The target, a Nudix hydrolase domain-containing protein: MQRRVNVRGIIINNKGEIFCQKLTANNSKGRNFWCTPGGGLEMGESLLDGLRREMIEETGIKPEIGKLLFIQQFAESGEQSAHSPNEQLEFFFLITNWQDYQHINLEQTSHGVEEVAECGFVDPKTTRILPSYLTEVDLDQLVNKLTEVPVLSEL

The starting design, a 65-residue minibinder: MKIRPLWEEVAYHYRQAREEGDDEELVRLASEVLRDLRDGRFTAETADKLERLLLRAAERARRRR

Co-folded model of the target and the binder:
């Protein structure tokens, strides 16, 4: 049994808002939340190469990847995960070129409107975002003050 | 949910594998990541080692259940 590895980009504008997406597939899962862009690593792919690929596929923009902000470990319930086991390992990296994301045109991305129903910068104080840590943490501390990477574990 | 500093997570896996002597590669990966963290040297290579370390630790835990 192996864990699935995901990489995600955290993009924060000058108002403290986080760039997030609502996925088209939310209806089929009953999920009503925003999430950060990113996805699973492919075979043989490094973390940074995978994140670069996912960000370009989903946003059309080459990311400037900064430091690792935090790691999350969790298990999804059920047997409908992409792999068996349900365990997930997610790495969250800062994306520093946030200005490039202010005007995203989903119709010009390779995964456009078929996978992403809506995207934009949202206020973590008033918006349901997964992982919920992003709505609970002091983002300035996470980005600018912490010297140690937090590991969040739900296992 | 528990939140731990990364160095604690890696040190735990290092100690467990070293004390039991059942996974020399995990000991090596953990020691390299711990050295990188101590030196303030978090590179792309460090991130990839960390991924391998955490995947291996999960497999080790499953084998020992």
């Amino acid at each position: 049994m192996q864990r699935r590895v995901n990489v995600r980009g955290i993009i924060i504008n000058n108002k403290g808002e986080i760039f997030c997406q609502k996925l088209t597939a939310n209806n089929s899962k009953g999920r009503n939340f925003w999430c950060t862009p990113g996805g699973g690593l492919e075979m043989g792919e490094s973390l940074l190469d995978g994140l670069r690929r996912e960000m370009i596929e989903e946003t059309g923009i080459k990311p400037e990847i900064g430091k690792l902000l935090f790691i999350q470990q969790f298990a999804e319930s059920g047997e409908q995960s992409a792999h068996s086991p349900n365990e997930q390992l997610e790495f969250f990296f800062l994306i520093t070129n946030w200005q490039d994301y202010q005007h995203i045109n989903l119709e010009q991305t390779s995964h456009g409107v078929e996978e992403v129903a809506e995207c934009g910068f949202v206020d973590p104080k008033t918006t349901r975002i997964l992982p919920s840590y992003l709505t609970e943490v002091d983002l300035d501390q996470l980005v600018n003050k912490l010297t140690e990477v937090p590991v969040l574990s739900e296992l | 949910m528990k939140i731990r500093p990364l160095w604690e997570e890696v040190a735990y896996h290092y100690r467990q594998a070293r004390e039991e002597g059942d996974d020399e590669e995990l000991v090596r990966l953990a020691s390299e990541v711990l050295r990188d963290l101590r030196d303030g040297r978090f590179t792309a290579e460090t991130a990839d080692k960390l991924e391998r370390l955490l995947l291996r630790a999960a497999e080790r835990a499953r084998r020992r259940r």

The site has two parts. Along the target's strand from Val149 to Ser153, binder Lys2, Arg4 and Leu6 make backbone hydrogen bonds. Beside it, the binder's third helix lays Leu50, Glu51, Leu54 and Leu55 across a hydrophobic patch of target Val5, Leu47, Ile71, Leu89 and Phe91.

All structures and binding changes here are computed, not measured. Each variant is built from, and compared with, the baseline: the best design so far.

Is the Lys2Tyr/Ile3His/Glu51Phe variant a better binder than the baseline? No, it is predicted to be far poorer. In the baseline, binder Ile3 rests against target Tyr133 and Leu152, and binder Glu51 against target Val5, Leu47 and Phe91. The variant cannot be placed reliably, so we have no new contacts to tell us which swap is responsible.

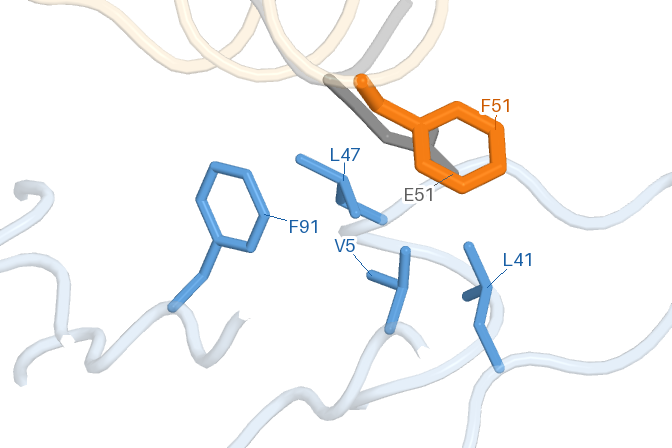
Glu51Phe beside target Val5, Leu47 and Phe91, with the old side chain gray, the new one orange and target residues blue. The close-ups each come from a single predicted structure, whose polar contacts are dashed; the discussion ignores those that don't recur across predictions.

Does Arg4His/Leu55Asp make this a better binder? No, a much worse one in the prediction, with no dependable pose. Binder Arg4 normally pairs backbones with target Val151, while binder Leu55 meets target Arg3, Val5 and Leu89. A short, charged aspartate plausibly suits that mostly oily spot poorly.

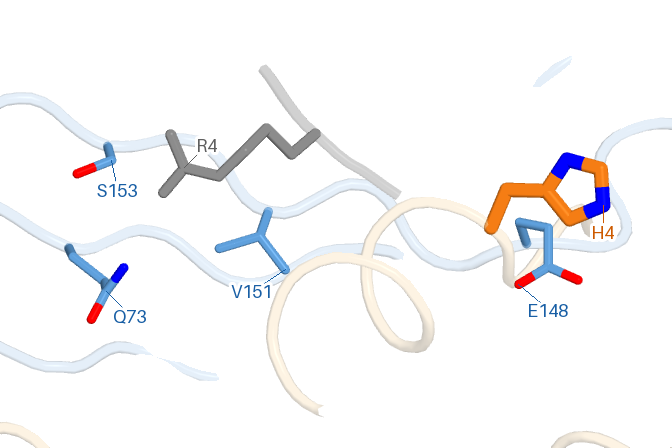
Arg4His overlaid on the baseline pose, near target Val151 and Ser153.

Would Arg4Trp/Trp7Asn hurt how the binder sticks? Yes, it is predicted to hurt. Binder Trp4 keeps the backbone bond to target Val151 and adds contact with Ser153, and binder Leu6 reaches target Ile71. But Asn7 only grazes target Glu148, where the old tryptophan lay against it, and that loss may outweigh the gains.

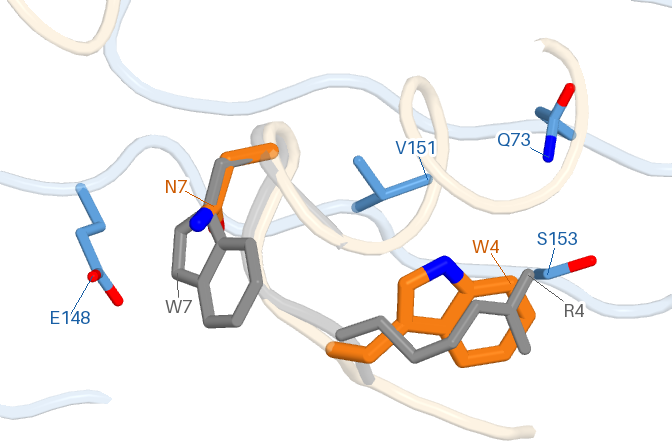
Arg4Trp/Trp7Asn with target Glu148, Val151 and Ser153.

Would Phe42Val/Asp48Thr/Glu51Leu strengthen the grip? No, the modelled grip weakens greatly, and no trustworthy complex emerges. Besides changing position 51, this shrinks binder Phe42, which touches target Leu68, and replaces binder Asp48, which hydrogen-bonds to the backbone of target Leu47. Any of the three could matter.

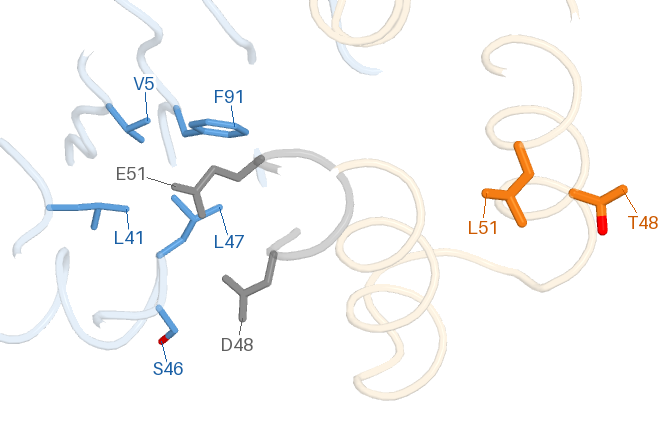
Asp48Thr/Glu51Leu overlaid on the baseline pose, near target Ser46, Leu47 and Phe91.

Does Asp48Glu/Glu51Ala damage binding? It does; predicted binding suffers badly, and the binder's placement becomes uncertain. Glutamate keeps the charge at position 48 and adds one carbon, whereas alanine removes most of the side chain covering target Val5, Leu47 and Phe91. Lost reach at 51 is a reasonable suspect.

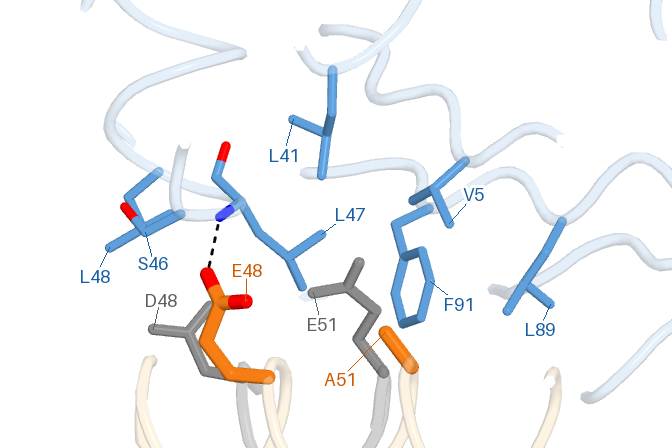
Asp48Glu/Glu51Ala with target Val5, Ser46, Leu47 and Phe91.

Is Met1Val/Leu6Ile an improvement on the baseline? No, it is computed to be far poorer, without a settled pose. Binder Met1 ordinarily touches target Leu152 and Glu154, and binder Leu6 fits against target Val149 and Val151. Both replacements stay hydrophobic but branch next to the backbone, so shape may matter here.

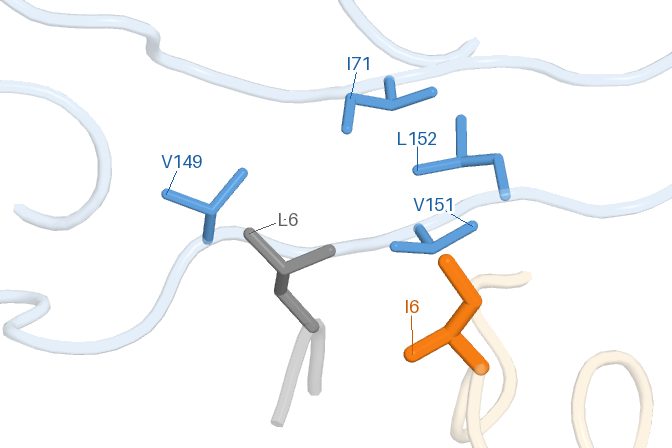
Leu6Ile overlaid on the baseline pose, near target Ile71, Val149 and Val151.

Does Leu6Gln/Glu59Leu give us a better binder? No, we should expect a far worse one, and its position on the target is unresolved. Binder Glu59 hardly reaches target Met1, so it has little contact to lose. Suspicion falls more naturally on putting a polar glutamine against the target's two valines.

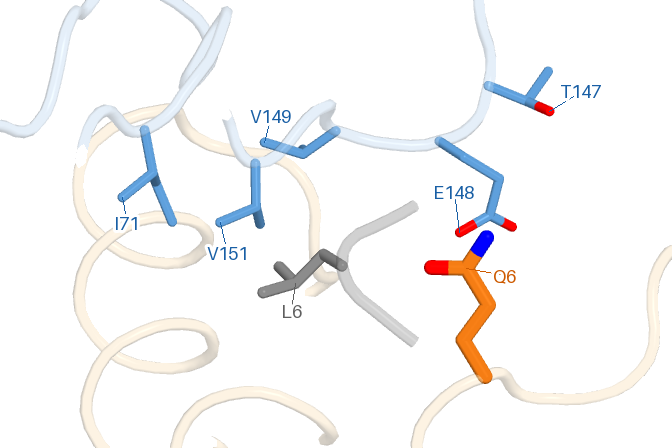
Leu6Gln overlaid on the baseline pose, near target Val149 and Val151.

Would Glu9His/Phe42Leu hurt the binder's hold? Yes, it is predicted to hurt severely. In the baseline, binder Glu9 hydrogen-bonds to target Gln73 and touches Val151, while binder Phe42 leans on target Leu68. With no credible pose for the variant, the contacts cannot explain the drop.

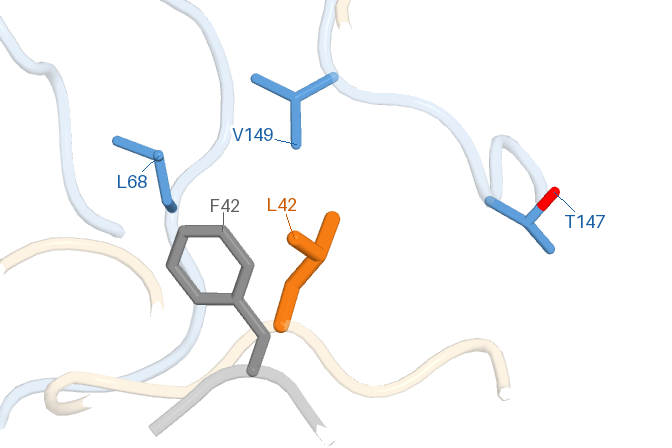
Phe42Leu with target Leu68, Thr147 and Val149.

Would Met1His/Phe42Arg/Glu51Trp tighten the grip? No, computed binding stays roughly where it was. Binder Arg42 gains hydrogen bonds to the backbones of target Leu68 and Leu146, but sits near the like charge of target Lys67. Binder Trp51 keeps target Val5 and trades Leu47 and Phe91 for Leu41. Binder His1 makes only glancing contact, and the third helix loses some packing elsewhere. Gains and losses appear to cancel, and the starting design remains our baseline.

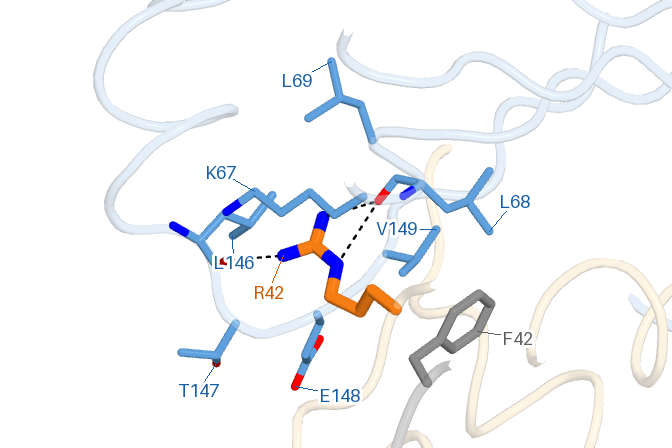
Phe42Arg with target Lys67, Leu68, Leu146 and Val149.

Does Leu6Ile/Leu50Arg/Leu55Asp bind better than the baseline? No, the prediction is far poorer, with no reliable arrangement of the pair. Three interface leucines change, including binder Leu50, which covers target Ile71 and Phe91. Burying two new charges on the hydrophobic patch would probably be costly, since each must shed water.

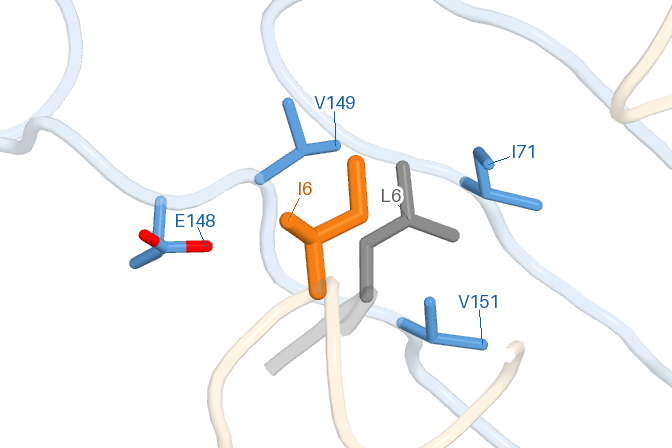
Leu6Ile overlaid on the baseline pose, beside target Ile71, Val149 and Val151.

Does Met1Asn/Glu9Gln/Leu54Ser improve the binder? No, it is modelled as much worse and finds no convincing seat. Binder Leu54 normally spans target Ile71 and Leu89, which a small, polar serine is unlikely to do. The other two swaps alter contacts with the target's strand, so the blame may be shared.

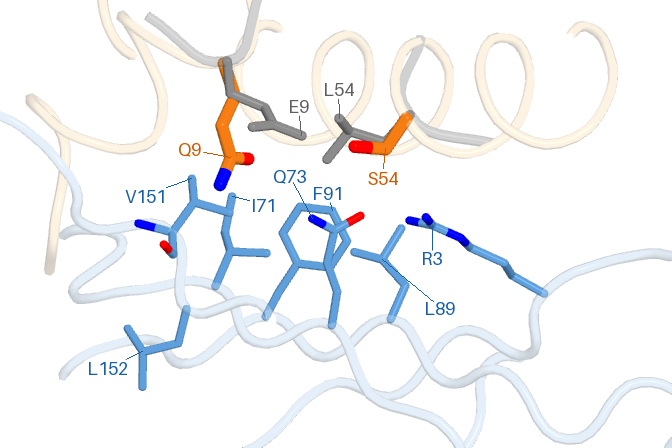
Glu9Gln/Leu54Ser overlaid on the baseline pose, near target Ile71, Gln73 and Leu89.

Would Lys2Met/Leu54Arg hurt how the binder sticks? Yes, by a wide predicted margin, again leaving the pose in doubt. Binder Lys2 holds target Ser153 through its backbone, as methionine could in principle. The likelier trouble is arginine's charge facing target Ile71 and Leu89.

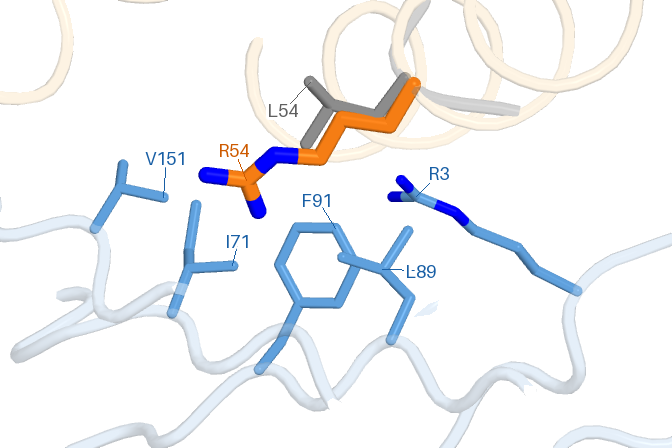
Leu54Arg overlaid on the baseline pose, near target Arg3, Ile71 and Leu89.

Would Trp7Ser/Glu59Asp strengthen the grip? Yes, it strengthens predicted binding. Where binder Trp7 lay against target Glu148, Ser7 now hydrogen-bonds to it, and a small hydroxyl is a natural partner for a carboxylate. Binder Asp59 also makes fuller contact with target Met1.

The gain comes even though binder Glu9 loses its bond to target Gln73 and binder Ala58 leaves target Arg3. We cannot divide the credit, and both swaps enter the baseline.

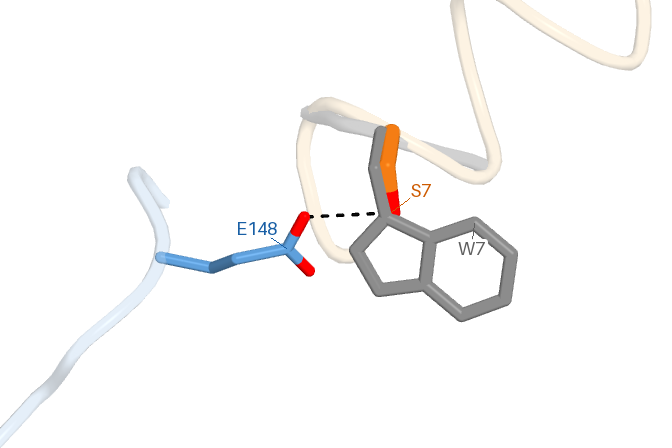
Trp7Ser with target Glu148.

Does Ile3Phe/Ser7Asp/Glu51Arg damage binding? It does; computed binding suffers greatly. Binder Asp7 replaces the hydrogen bond to target Glu148 with a neighbouring negative charge, which likely repels it. Binder Phe3 keeps target Leu152 but exchanges Tyr133 for Pro150. Binder Arg51 touches the same three residues as the glutamate did, so its contacts reveal little about its share.

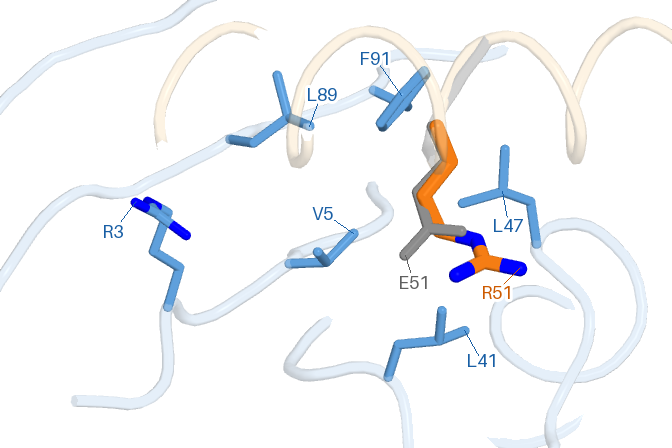
Glu51Arg with target Val5, Leu47 and Phe91.

Is the Arg4His/Leu6Phe/Leu50Ile variant better than the baseline? No, it is expected to bind far more poorly, and it has no well-defined pose. Binder positions 6 and 50 remain hydrophobic but change shape, which might spoil the fit at target Val149 and Val151, or at Ile71 and Phe91. The histidine could contribute too.

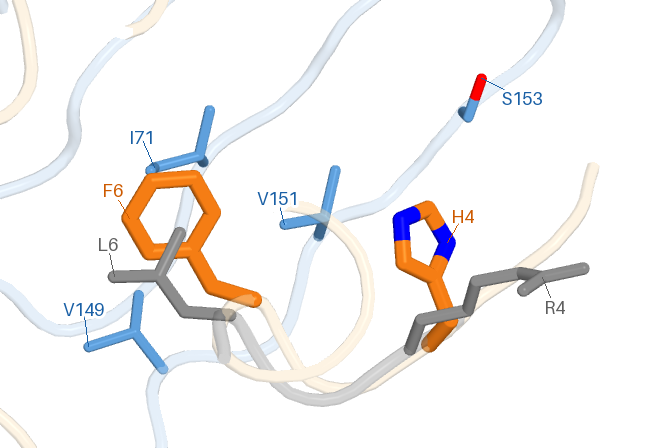
Arg4His/Leu6Phe with target Ile71, Val149, Val151 and Ser153.

Does Ile3Leu/Glu9Asn/Asp59Tyr make a better binder? No, a far worse one by prediction. The baseline has binder Ile3 against target Tyr133 and Leu152, binder Glu9 against target Val151, and binder Asp59 against target Met1. The new complex is too uncertain to interpret, so the cause stays open.

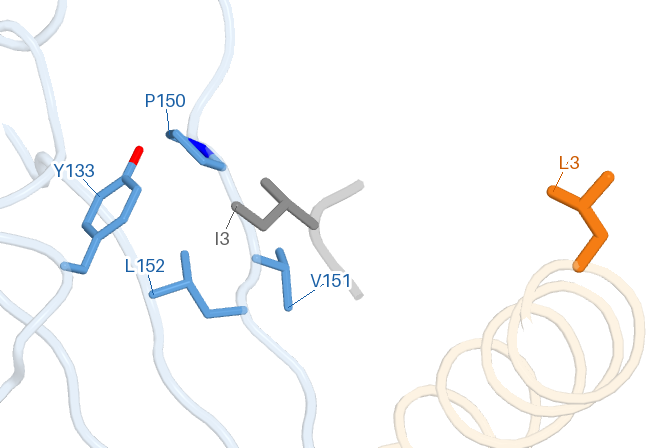
Ile3Leu overlaid on the baseline pose, near target Tyr133, Pro150 and Leu152.

Would Glu9Val/Asp48Glu/Glu51Lys hurt the binder's hold? No, it is actually predicted to help. Binder Lys51 still lies across target Val5, Leu47 and Phe91, and adds a hydrogen bond to the backbone of target Glu45. Lysine seems suited to both jobs, with a hydrocarbon stem for the patch and an amino tip that can donate to a carbonyl.

Binder Val9 keeps contact with target Val151, now without a charge, and binder Glu48 preserves the contacts with target Ser46 and Leu47. Binder Met1 and Ala44 let go of target Glu154 and Leu48, respectively. No swap is isolated here, and all three are carried into the baseline.

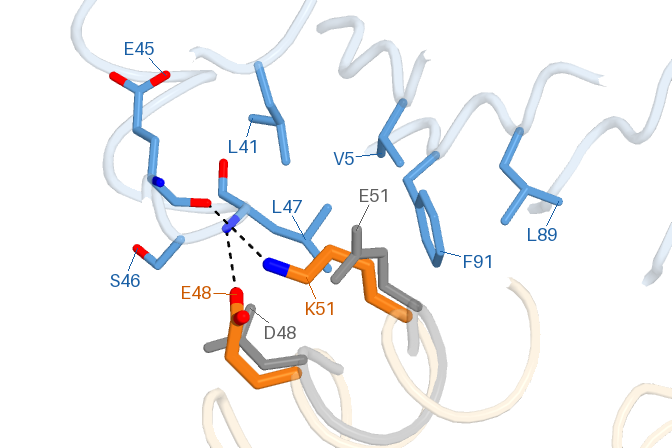
Asp48Glu/Glu51Lys with target Glu45, Ser46, Leu47 and Phe91.

Would Arg4Lys/Leu6Phe/Phe42Tyr strengthen the grip? No, it sharply weakens the modelled grip. The backbone bonds at binder positions 4 and 6 survive, and Phe6 even adds target Ile71. Binder Tyr42 leaves target Leu68 for Thr147, Glu148 and Val149. That shift may be costly, but the contacts do not clearly explain so large a fall.

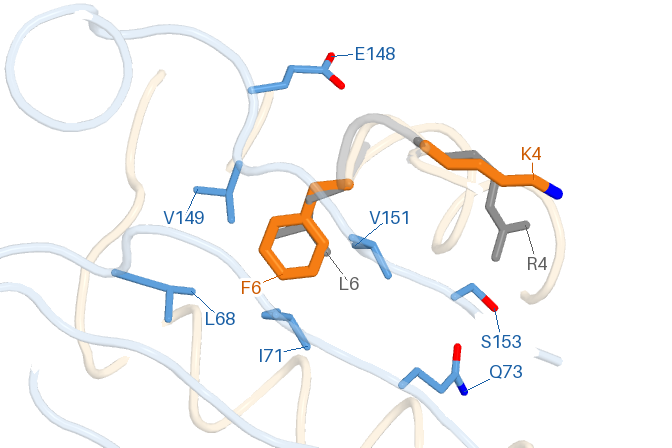
Arg4Lys/Leu6Phe with target Ile71, Val149 and Val151.

Does Ser7His/Lys51Ala damage binding? It does; binding is predicted to suffer. Binder His7 still hydrogen-bonds to target Glu148. Binder Ala51, however, keeps only target Phe91, losing Val5, Leu47 and the bond to Glu45. That seems the likelier cause, and new packing by binder Ala44, Glu48 and Ala58 apparently does not compensate.

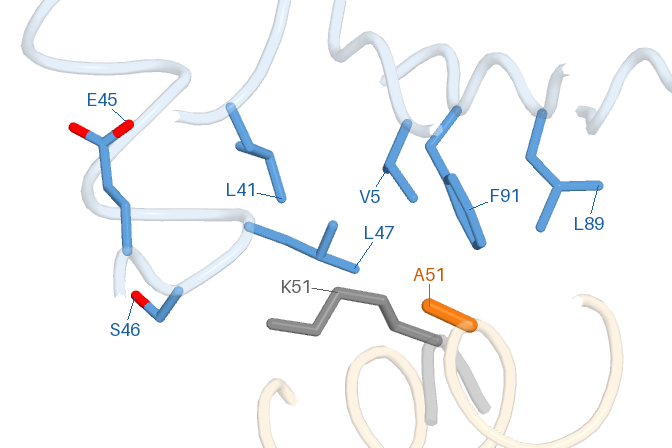
Lys51Ala with target Val5, Glu45, Leu47 and Phe91.

The best design overall carries Trp7Ser/Glu9Val/Asp48Glu/Glu51Lys/Glu59Asp. It is predicted to bind far better than the start, with a confidently modelled interface.

Its sequence: MKIRPLSEVVAYHYRQAREEGDDEELVRLASEVLRDLRDGRFTAETAEKLKRLLLRAADRARRRR

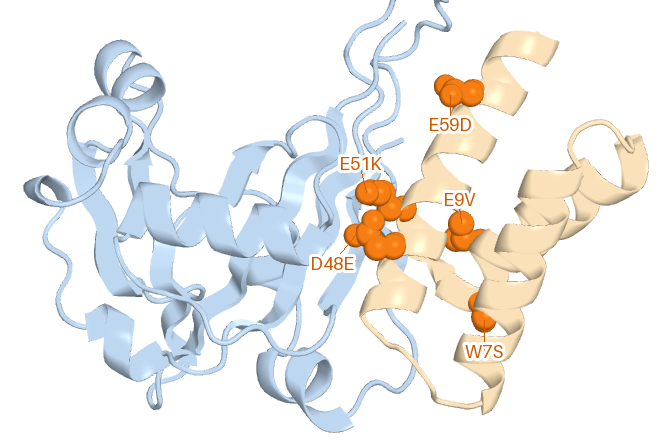
The final complex, with the target pale blue, the binder pale orange and side chains that differ from the start as orange spheres.

So what does this target want? Along its strand, the predictions favor backbone pairing through binder positions 2, 4 and 6, supported by Ile3, Leu6 and Val9, with a hydrogen-bond donor such as Ser7 facing target Glu148. On the hydrophobic patch, they favor binder leucines at 50, 54 and 55, and a long Lys51 that reaches the backbone of target Glu45. Around the rim, binder Phe42 meets target Leu68, an acid at binder 48 bonds to the backbone of target Leu47, and binder Asp59 forms a salt bridge with target Arg3 in the final model, though binder Arg62 brings a like charge close by.

The predictions disfavor variants with polar or charged replacements for those leucines, an acid at binder 7, or alanine at 51. Even the variants with hydrophobic substitutes at binder 3 and 6 fare badly. Because the swaps always come in groups, each of these preferences remains an inference.